Designing a minibinder against a Thermoleophilia glutaredoxin

The target was a glutaredoxin family protein from a Thermoleophilia bacterium.

Target sequence: MPESPLLTVYTAHNCSLCDDVREVLEPLAPELSLRVEWVHIDGDPELEARWREQIPVGVLEGRRVFKYRVNEHQLRLRIARLRGNP

Starting minibinder sequence: MSVRAKIAVIERALRRLIEAGRVDASRLSREEQAVFRSLSKEEMKEVRRALGLRLKRAYYEIMRQVASPEQERQLNRASDEVFEEELAREALQ

The two are predicted to dock like this:
């Protein structure tokens, strides 16, 4: 794949679980050439209704890959699978 | 204490914290905190199964604050279940 994979993370202000996920992903994303889109749900009624009780939640190329906590090792494996690396 | 009794304590505590608008372990009694810390690997699975989404998110927030190193390892494994469930679903096609 010539394009870097996209991880969308639904997040909010004043969210300690979300902060923990950010701490894991910030150094990992450049290492893996992973694009991370942070979608803040604060104040958006549709996003709040959809995601408030599920954040932080990560969606990698359209598939949910974590909720509440992120496991770095498993994320690395999932990304490798998308790229066709065994 | 049975896991059913532990779940009841946890549910009541989490509902109280959510109603108060702050899910903070410092607002739990010593006895309540002891219940969270007492959860074994298998008991944490049972709690996760029993709690609805709102209580489940609050549960993870409290465990973030009080979990032992062993509990932390098990919580990390539990978050992988979303990942594992997706793979299993794909295999059933």
């Amino acid at each position: 794949m010539p394009e870097s994979p996209l991880l969308t993370v639904y997040t909010a202000h004043n969210c300690s679980l979300c902060d923990d996920v950010r701490e894991v992903l910030e150094p990992l994303a450049p290492e893996l050439s992973l694009r991370v889109e942070w979608v803040h749900i604060d104040g958006d009624p549709e996003l709040e209704a959809r995601w408030r009780e599920q954040i932080p939640v990560g969606v990698l190329e359209g598939r949910r890959v974590f909720k509440y906590r992120v496991n770095e090792h498993q994320l690395r494996l999932r990304i490798a699978r998308l790229r066709g690396n065994p | 204490m049975s896991v059913r009794a532990k779940i009841a304590v946890i549910e009541r505590a989490l509902r109280r914290l959510i109603e108060a608008g702050r899910v903070d372990a410092s607002r739990l009694s010593r006895e309540e905190q002891a219940v969270f810390r007492s959860l074994s690997k298998e008991e944490m699975k049972e709690v996760r199964r029993a709690l609805g989404l709102r209580l489940k998110r609050a549960y993870y927030e409290i465990m973030r604050q009080v979990a032992s190193p062993e509990q932390e390892r098990q919580l990390n494994r539990a978050s992988d279940e979303v990942f594992e469930e997706e793979l299993a679903r794909e295999a059933l096609q």

All structures and outcomes here were computed rather than measured, with each change judged by a model's prediction of the interface.

Round one swapped R57Q and E72Q and gave a better predicted binder. In the binder's fourth helix, R57 had sat close to the like-charged target R52. Glutamine kept the hydrogen bond to the backbone of target I55 and added one to the backbone of R52. In the fifth helix, Q72 replaced a salt bridge to target R69 with hydrogen bonds. Relief of charge repulsion at 57 was a plausible reason, though neither swap was tested alone. Both went into the incumbent, the best design so far.

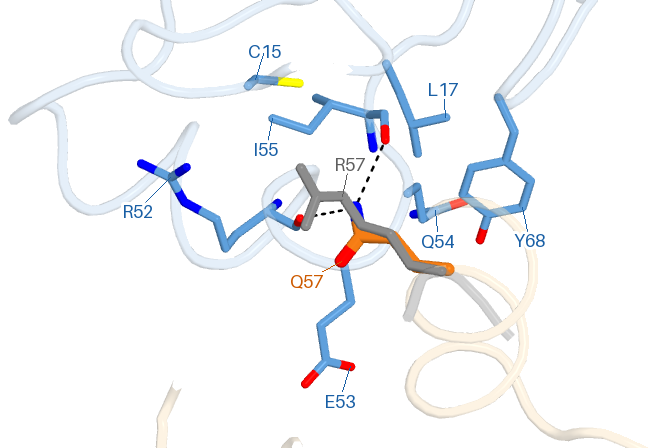
R57Q, with the old side chain in gray, the new one in orange, and target residues including R52, E53, I55 and Y68 in blue. The close-ups each come from a single predicted structure, whose polar contacts are dashed; some don't hold up in repeat predictions, and the text doesn't count them.

Round two combined L53G, S79N and F83P, which left predicted binding about the same. Glycine gave up the leucine's contact with target Q54, and proline lost the phenylalanine's contacts with target V65 and R78. Meanwhile N79 found a hydrogen bond to the backbone of target K67, and the binder settled into a shifted pose. Gains and losses may have cancelled, and the incumbent stayed.

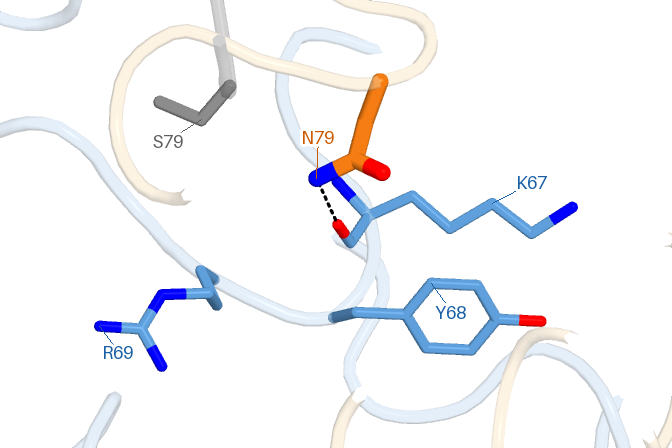
S79N beside target K67, Y68 and R69, with the old binder laid onto the new pose.

In round three, D24E and G52E made the design less likely to bind, by the model. Both positions lay in binder loops, and neither made a lasting contact with the target before or after, so the contacts offered no clear explanation. Glycine allows backbone shapes that glutamate resists, but any such effect here was conjecture. Both swaps were dropped.

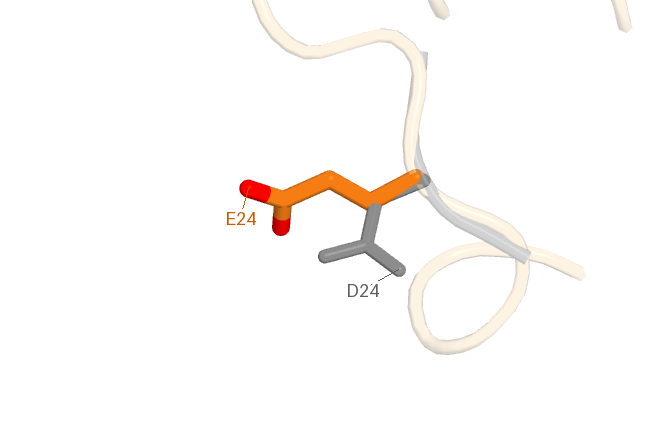
D24E, with no target residue near enough to be drawn.

The binder swaps K41L, K56E and Q74L, in round four, were together expected to help. Positions 41 and 74 stayed clear of the target. At 56, in the fourth helix, lysine had simply rested against target Y68. Glutamate kept that contact, hydrogen-bonded to the tyrosine and formed a salt bridge with target K67. An acid beside a target lysine seemed the likeliest source of the gain, although the leucines could have acted indirectly. All three were carried forward.

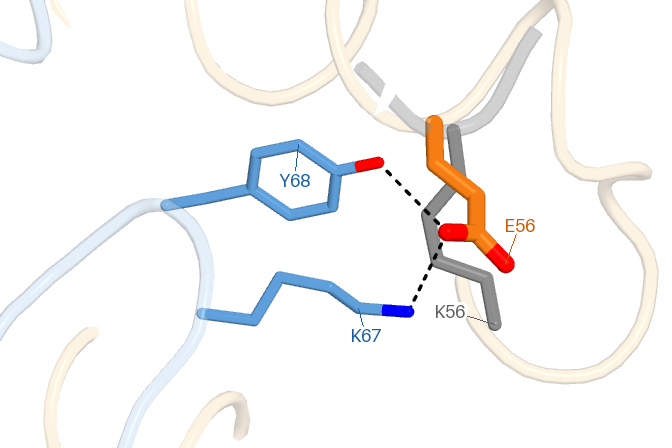
K56E with target K67 and Y68.

Round five tried E56M and Q72R, and the result was a far poorer predicted binder. Methionine still lay against target Y68 but could supply neither the hydrogen bond nor the salt bridge to K67. Arginine at 72 lost hold of target R69, as might be expected of two positive side chains. Binder Q57 also lost its bonds to the target backbone. With polar contacts gone from both helices, the blame could not be divided, and the incumbent stood.

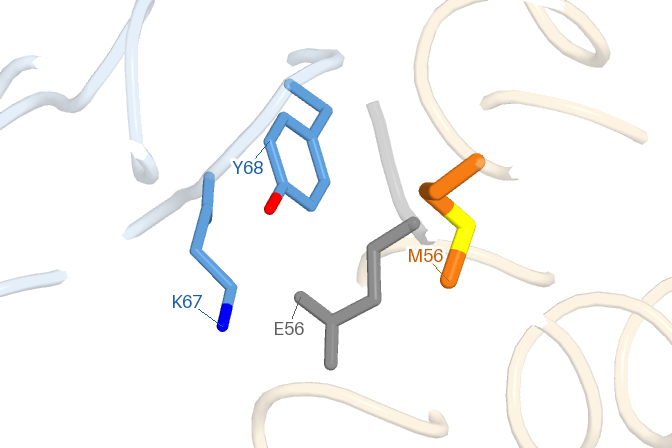
E56M with target K67 and Y68.

Q57N, alone in round six, was expected to hurt. Asparagine offers the same amide as glutamine on a side chain one carbon shorter. It still reached the backbone of target I55 and touched Y68, but it lost the bond to the backbone of R52 and the contact with E53. Reach therefore appeared to matter as well as chemistry, and glutamine was kept.

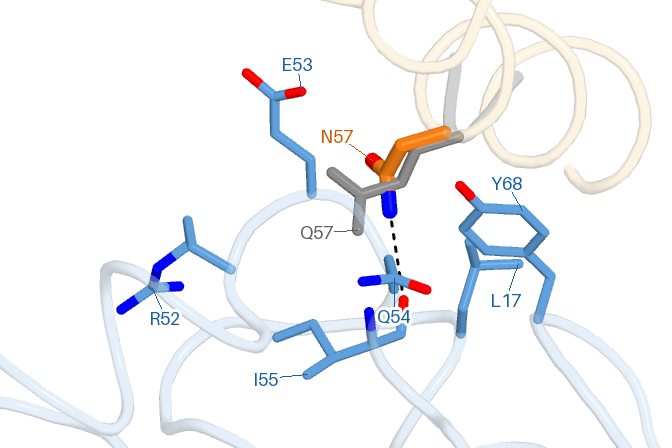
Q57N among target R52, E53, I55 and Y68.

Round seven made the single swap E86K, leaving the design less likely to bind, by the model. In the incumbent, this glutamate near the end of the fifth helix paired with target K67. Lysine made no stable contact, and binder F83 also came away from target F66. The simplest reading was that this basic patch of the target favored an opposite charge. E86 stayed.

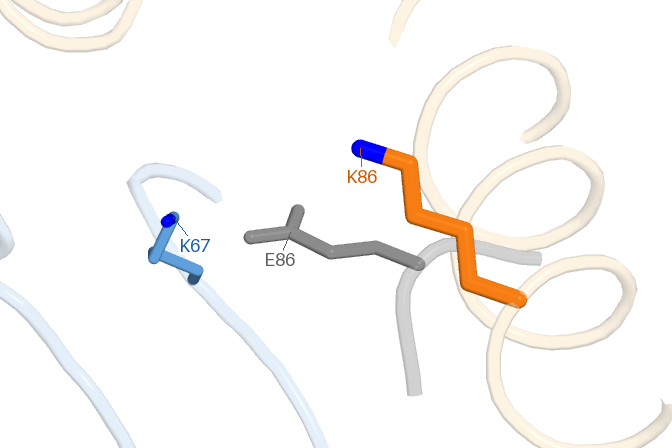
E86K with target K67.

Round eight paired E61Y with F83M, and the pair was expected to hurt badly. Binder E61 had only grazed target S16 and L17, whereas tyrosine sat against L17. F83 had spread across a target strand from R64 to K67, but methionine reached only V65 and F66. Elsewhere, binder R64 lost its packing against target S16 and D20, and E56 lost its hydrogen bond to target Y68. Either the added bulk at 61 or the missing ring at 83 could have unsettled the fit, and neither swap was retained.

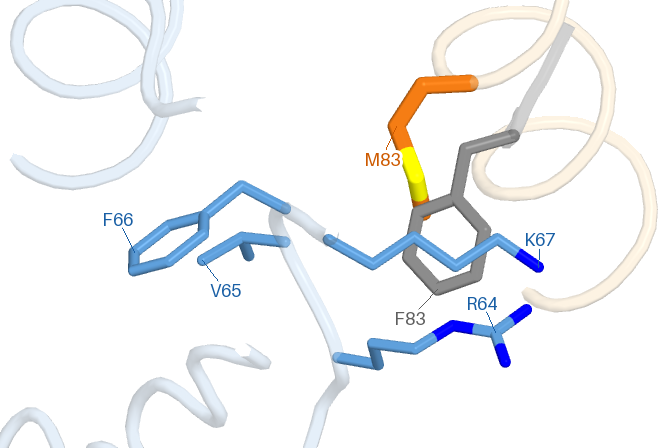
F83M against target R64, V65, F66 and K67.

With Q57L and E86L, round nine produced a much poorer predicted binder. The model could no longer place it on the target with confidence, so there were no new contacts to interpret. Leucine's side chain could replace neither the hydrogen bonds from Q57 to the backbone of target R52 and I55 nor the salt bridge from E86 to target K67. Removing polar anchors from both helices probably cost too much, and the incumbent held.

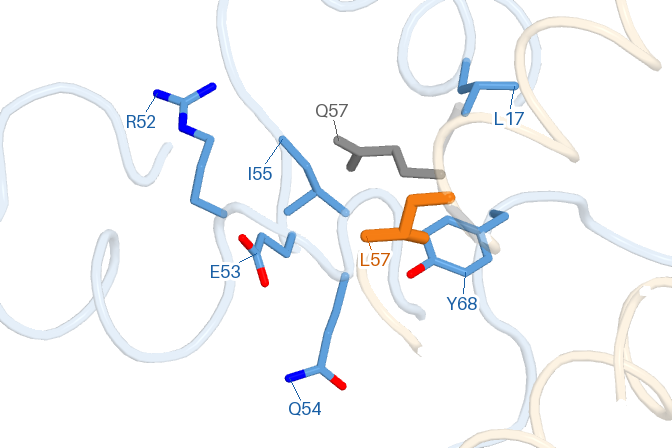
Q57L near target R52, E53, I55 and Y68, with the variant laid onto the incumbent's pose.

In round ten, E56V and E90Y made binding less likely, by the model. Valine, like methionine earlier, touched target Y68 but lacked the polar bonds to it and to K67. Near the binder's C-terminus, tyrosine gave up E90's salt bridge to target R64 and found nothing lasting in exchange. The bridge from E86 to target K67 disappeared too. Weaker charge pairing was the likely cause, and both glutamates were kept.

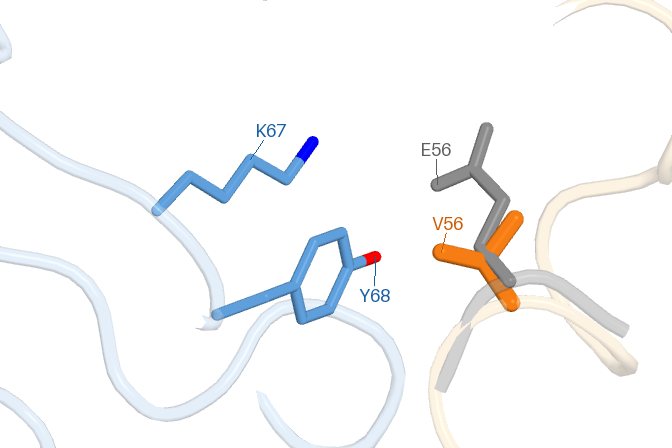
E56V with target K67 and Y68.

Round eleven brought E56D, E86R and E90R, a combination expected to hurt severely. No reliable placement of the binder emerged. The original glutamates had paired with target K67 and R64, so arginines at 86 and 90 would have presented positive charge to a positive surface. Aspartate kept the charge at 56 with less reach, but its own effect could not be read in this company. The set was discarded.

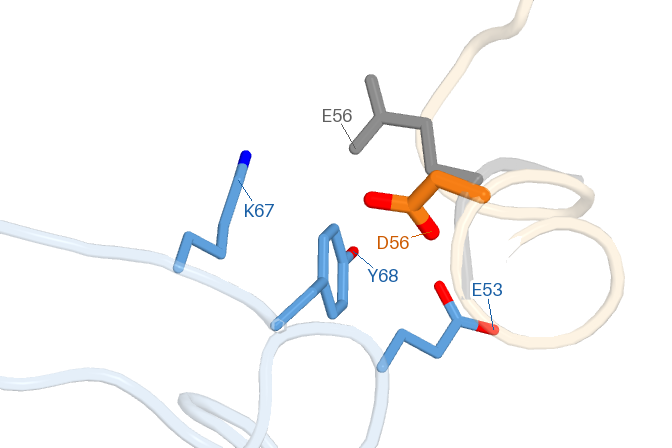
E56D near target E53, K67 and Y68, with the variant laid onto the incumbent's pose.

The binder swaps V9I and R64Y, in round twelve, yielded a far poorer predicted binder. Position 9, in the first helix, stayed away from the target. Binder R64 had lain along target S16, L17 and D20, forming a salt bridge with the aspartate. Tyrosine kept only L17 of these and hydrogen-bonded to target R69, while binder Y60 and Q72 lost their contacts with that arginine. The lost bridge and the rearrangement around R69 seemed more likely culprits than V9I, though that was not isolated. The incumbent was unchanged.

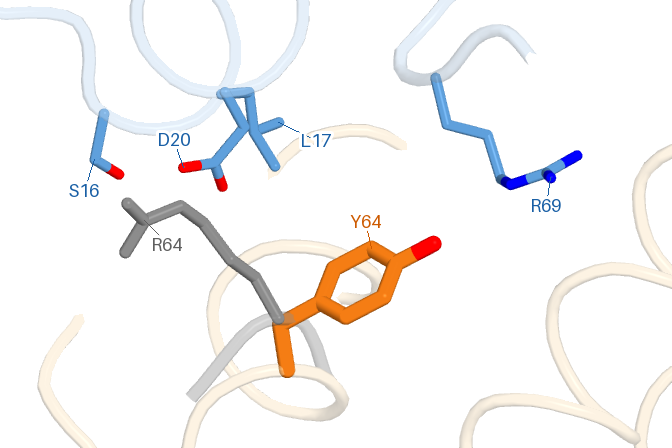
Binder R64Y with target S16, L17, D20 and R69.

Round thirteen tested L53W with Q57L and left the design far less likely to bind, by the model. Binder L53 had only brushed the target, and tryptophan leaned on target R52 and E53. L57 touched target L17 but lacked glutamine's bonds to the backbone. The bridge from E56 to target K67 also broke, and Y60 left target R69. New nonpolar contact apparently did not repay these losses, and both swaps were set aside.

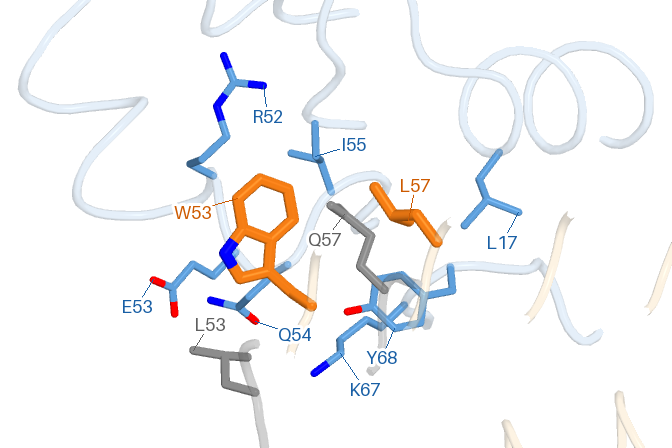
Q57L and L53W among target L17, R52, E53, I55, K67 and Y68.

E61N, the only swap in round fourteen, was expected to hurt. Locally it looked attractive, since asparagine hydrogen-bonded to target S16 and touched L17, where glutamate had hardly engaged. However, binder R64 lost contact with S16 and Q72 lost its bonds to target R69, while D80 gained a salt bridge to R69. These trades did not clearly explain the result, but they showed that a new bond at the swapped position need not improve the whole interface. E61 remained.

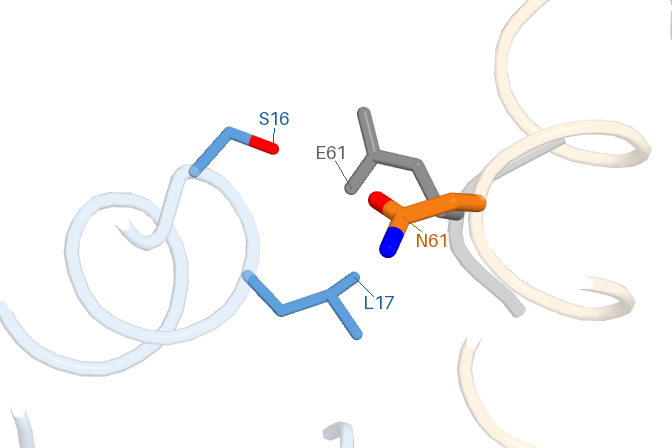
E61N with target S16 and L17.

Round fifteen introduced Q72D, which made a better predicted binder. Aspartate kept the backbone hydrogen bond with target R69 and restored a salt bridge to it. Farther along the fifth helix, D80 and F83 gained contacts with target R78, and E84 paired with target R81. The starting glutamate had also bridged to R69, so the shorter acid may have seated the helix more favorably, although the two were never compared directly. This design became the incumbent.

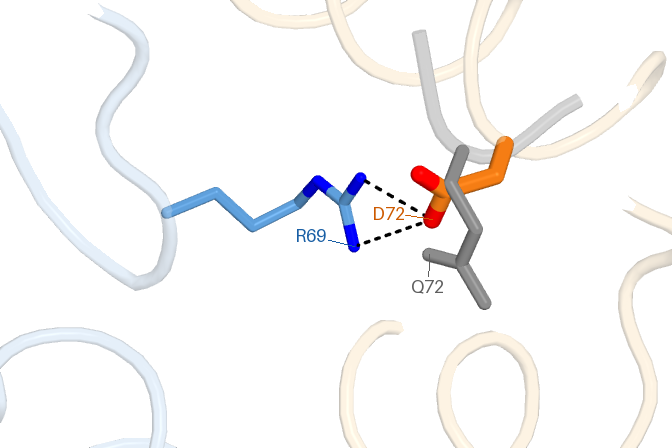
Q72D with target R69.

In round sixteen, D80N and F83A were expected to hurt greatly. Asparagine still touched target Q74 but lost D80's hydrogen bond to target N71 and its bonds to R78, including the salt bridge. Alanine barely reached R78 and abandoned the strand that phenylalanine had covered. The bridge from E86 to target K67 went as well. Because F83P had been tolerated in an earlier design with other swaps and a shifted pose, the loss could not simply be pinned on the missing ring. Neither swap was kept.

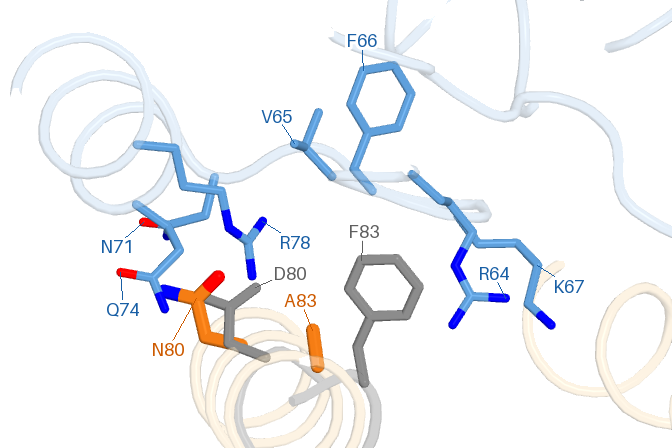
F83A and D80N with target R64, V65, F66, K67, N71, Q74 and R78.

The best design overall came from round fifteen and differed from the start by K41L, K56E, R57Q, E72D and Q74L. It was a far better predicted binder, with a confidently modelled interface.

Final minibinder sequence: MSVRAKIAVIERALRRLIEAGRVDASRLSREEQAVFRSLSLEEMKEVRRALGLRLEQAYYEIMRQVASPEQDRLLNRASDEVFEEELAREALQ

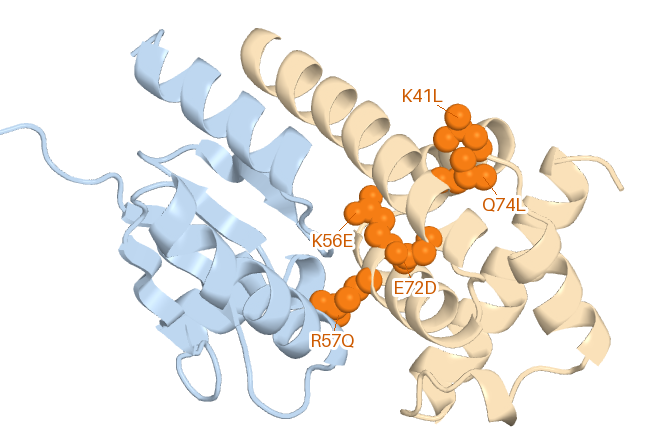
The final complex, with the target in pale blue, the binder in pale orange and the side chains changed from the start as orange spheres.

Against this largely basic face of the target, the predictions favored well-placed acids. These were E56 for target K67 and Y68, D72 for target R69, D80 and E84 for target R78 and R81, and E86 and E90 for target K67 and R64. They favored glutamine at binder position 57, neutral and long enough to reach the backbone of both R52 and I55, and arginine at binder position 64, opposite target D20. Binder Y60 supplied aromatic packing against target L17, Y68 and R69 but was never varied. F83 covered the target strand from R64 to K67, with some doubt over whether its ring was essential in every pose.

The predictions disfavored positive charge at binder position 86 and a shorter amide at 57, each tested alone. Less certainly, they disfavored arginine at 72 or 90 and hydrophobic replacements for the polar anchors at 56, 57, 64, 86 and 90. Extra contact from position 61 brought no predicted benefit, and new contacts were generally a poor bargain when the established salt bridges and hydrogen bonds were lost alongside them.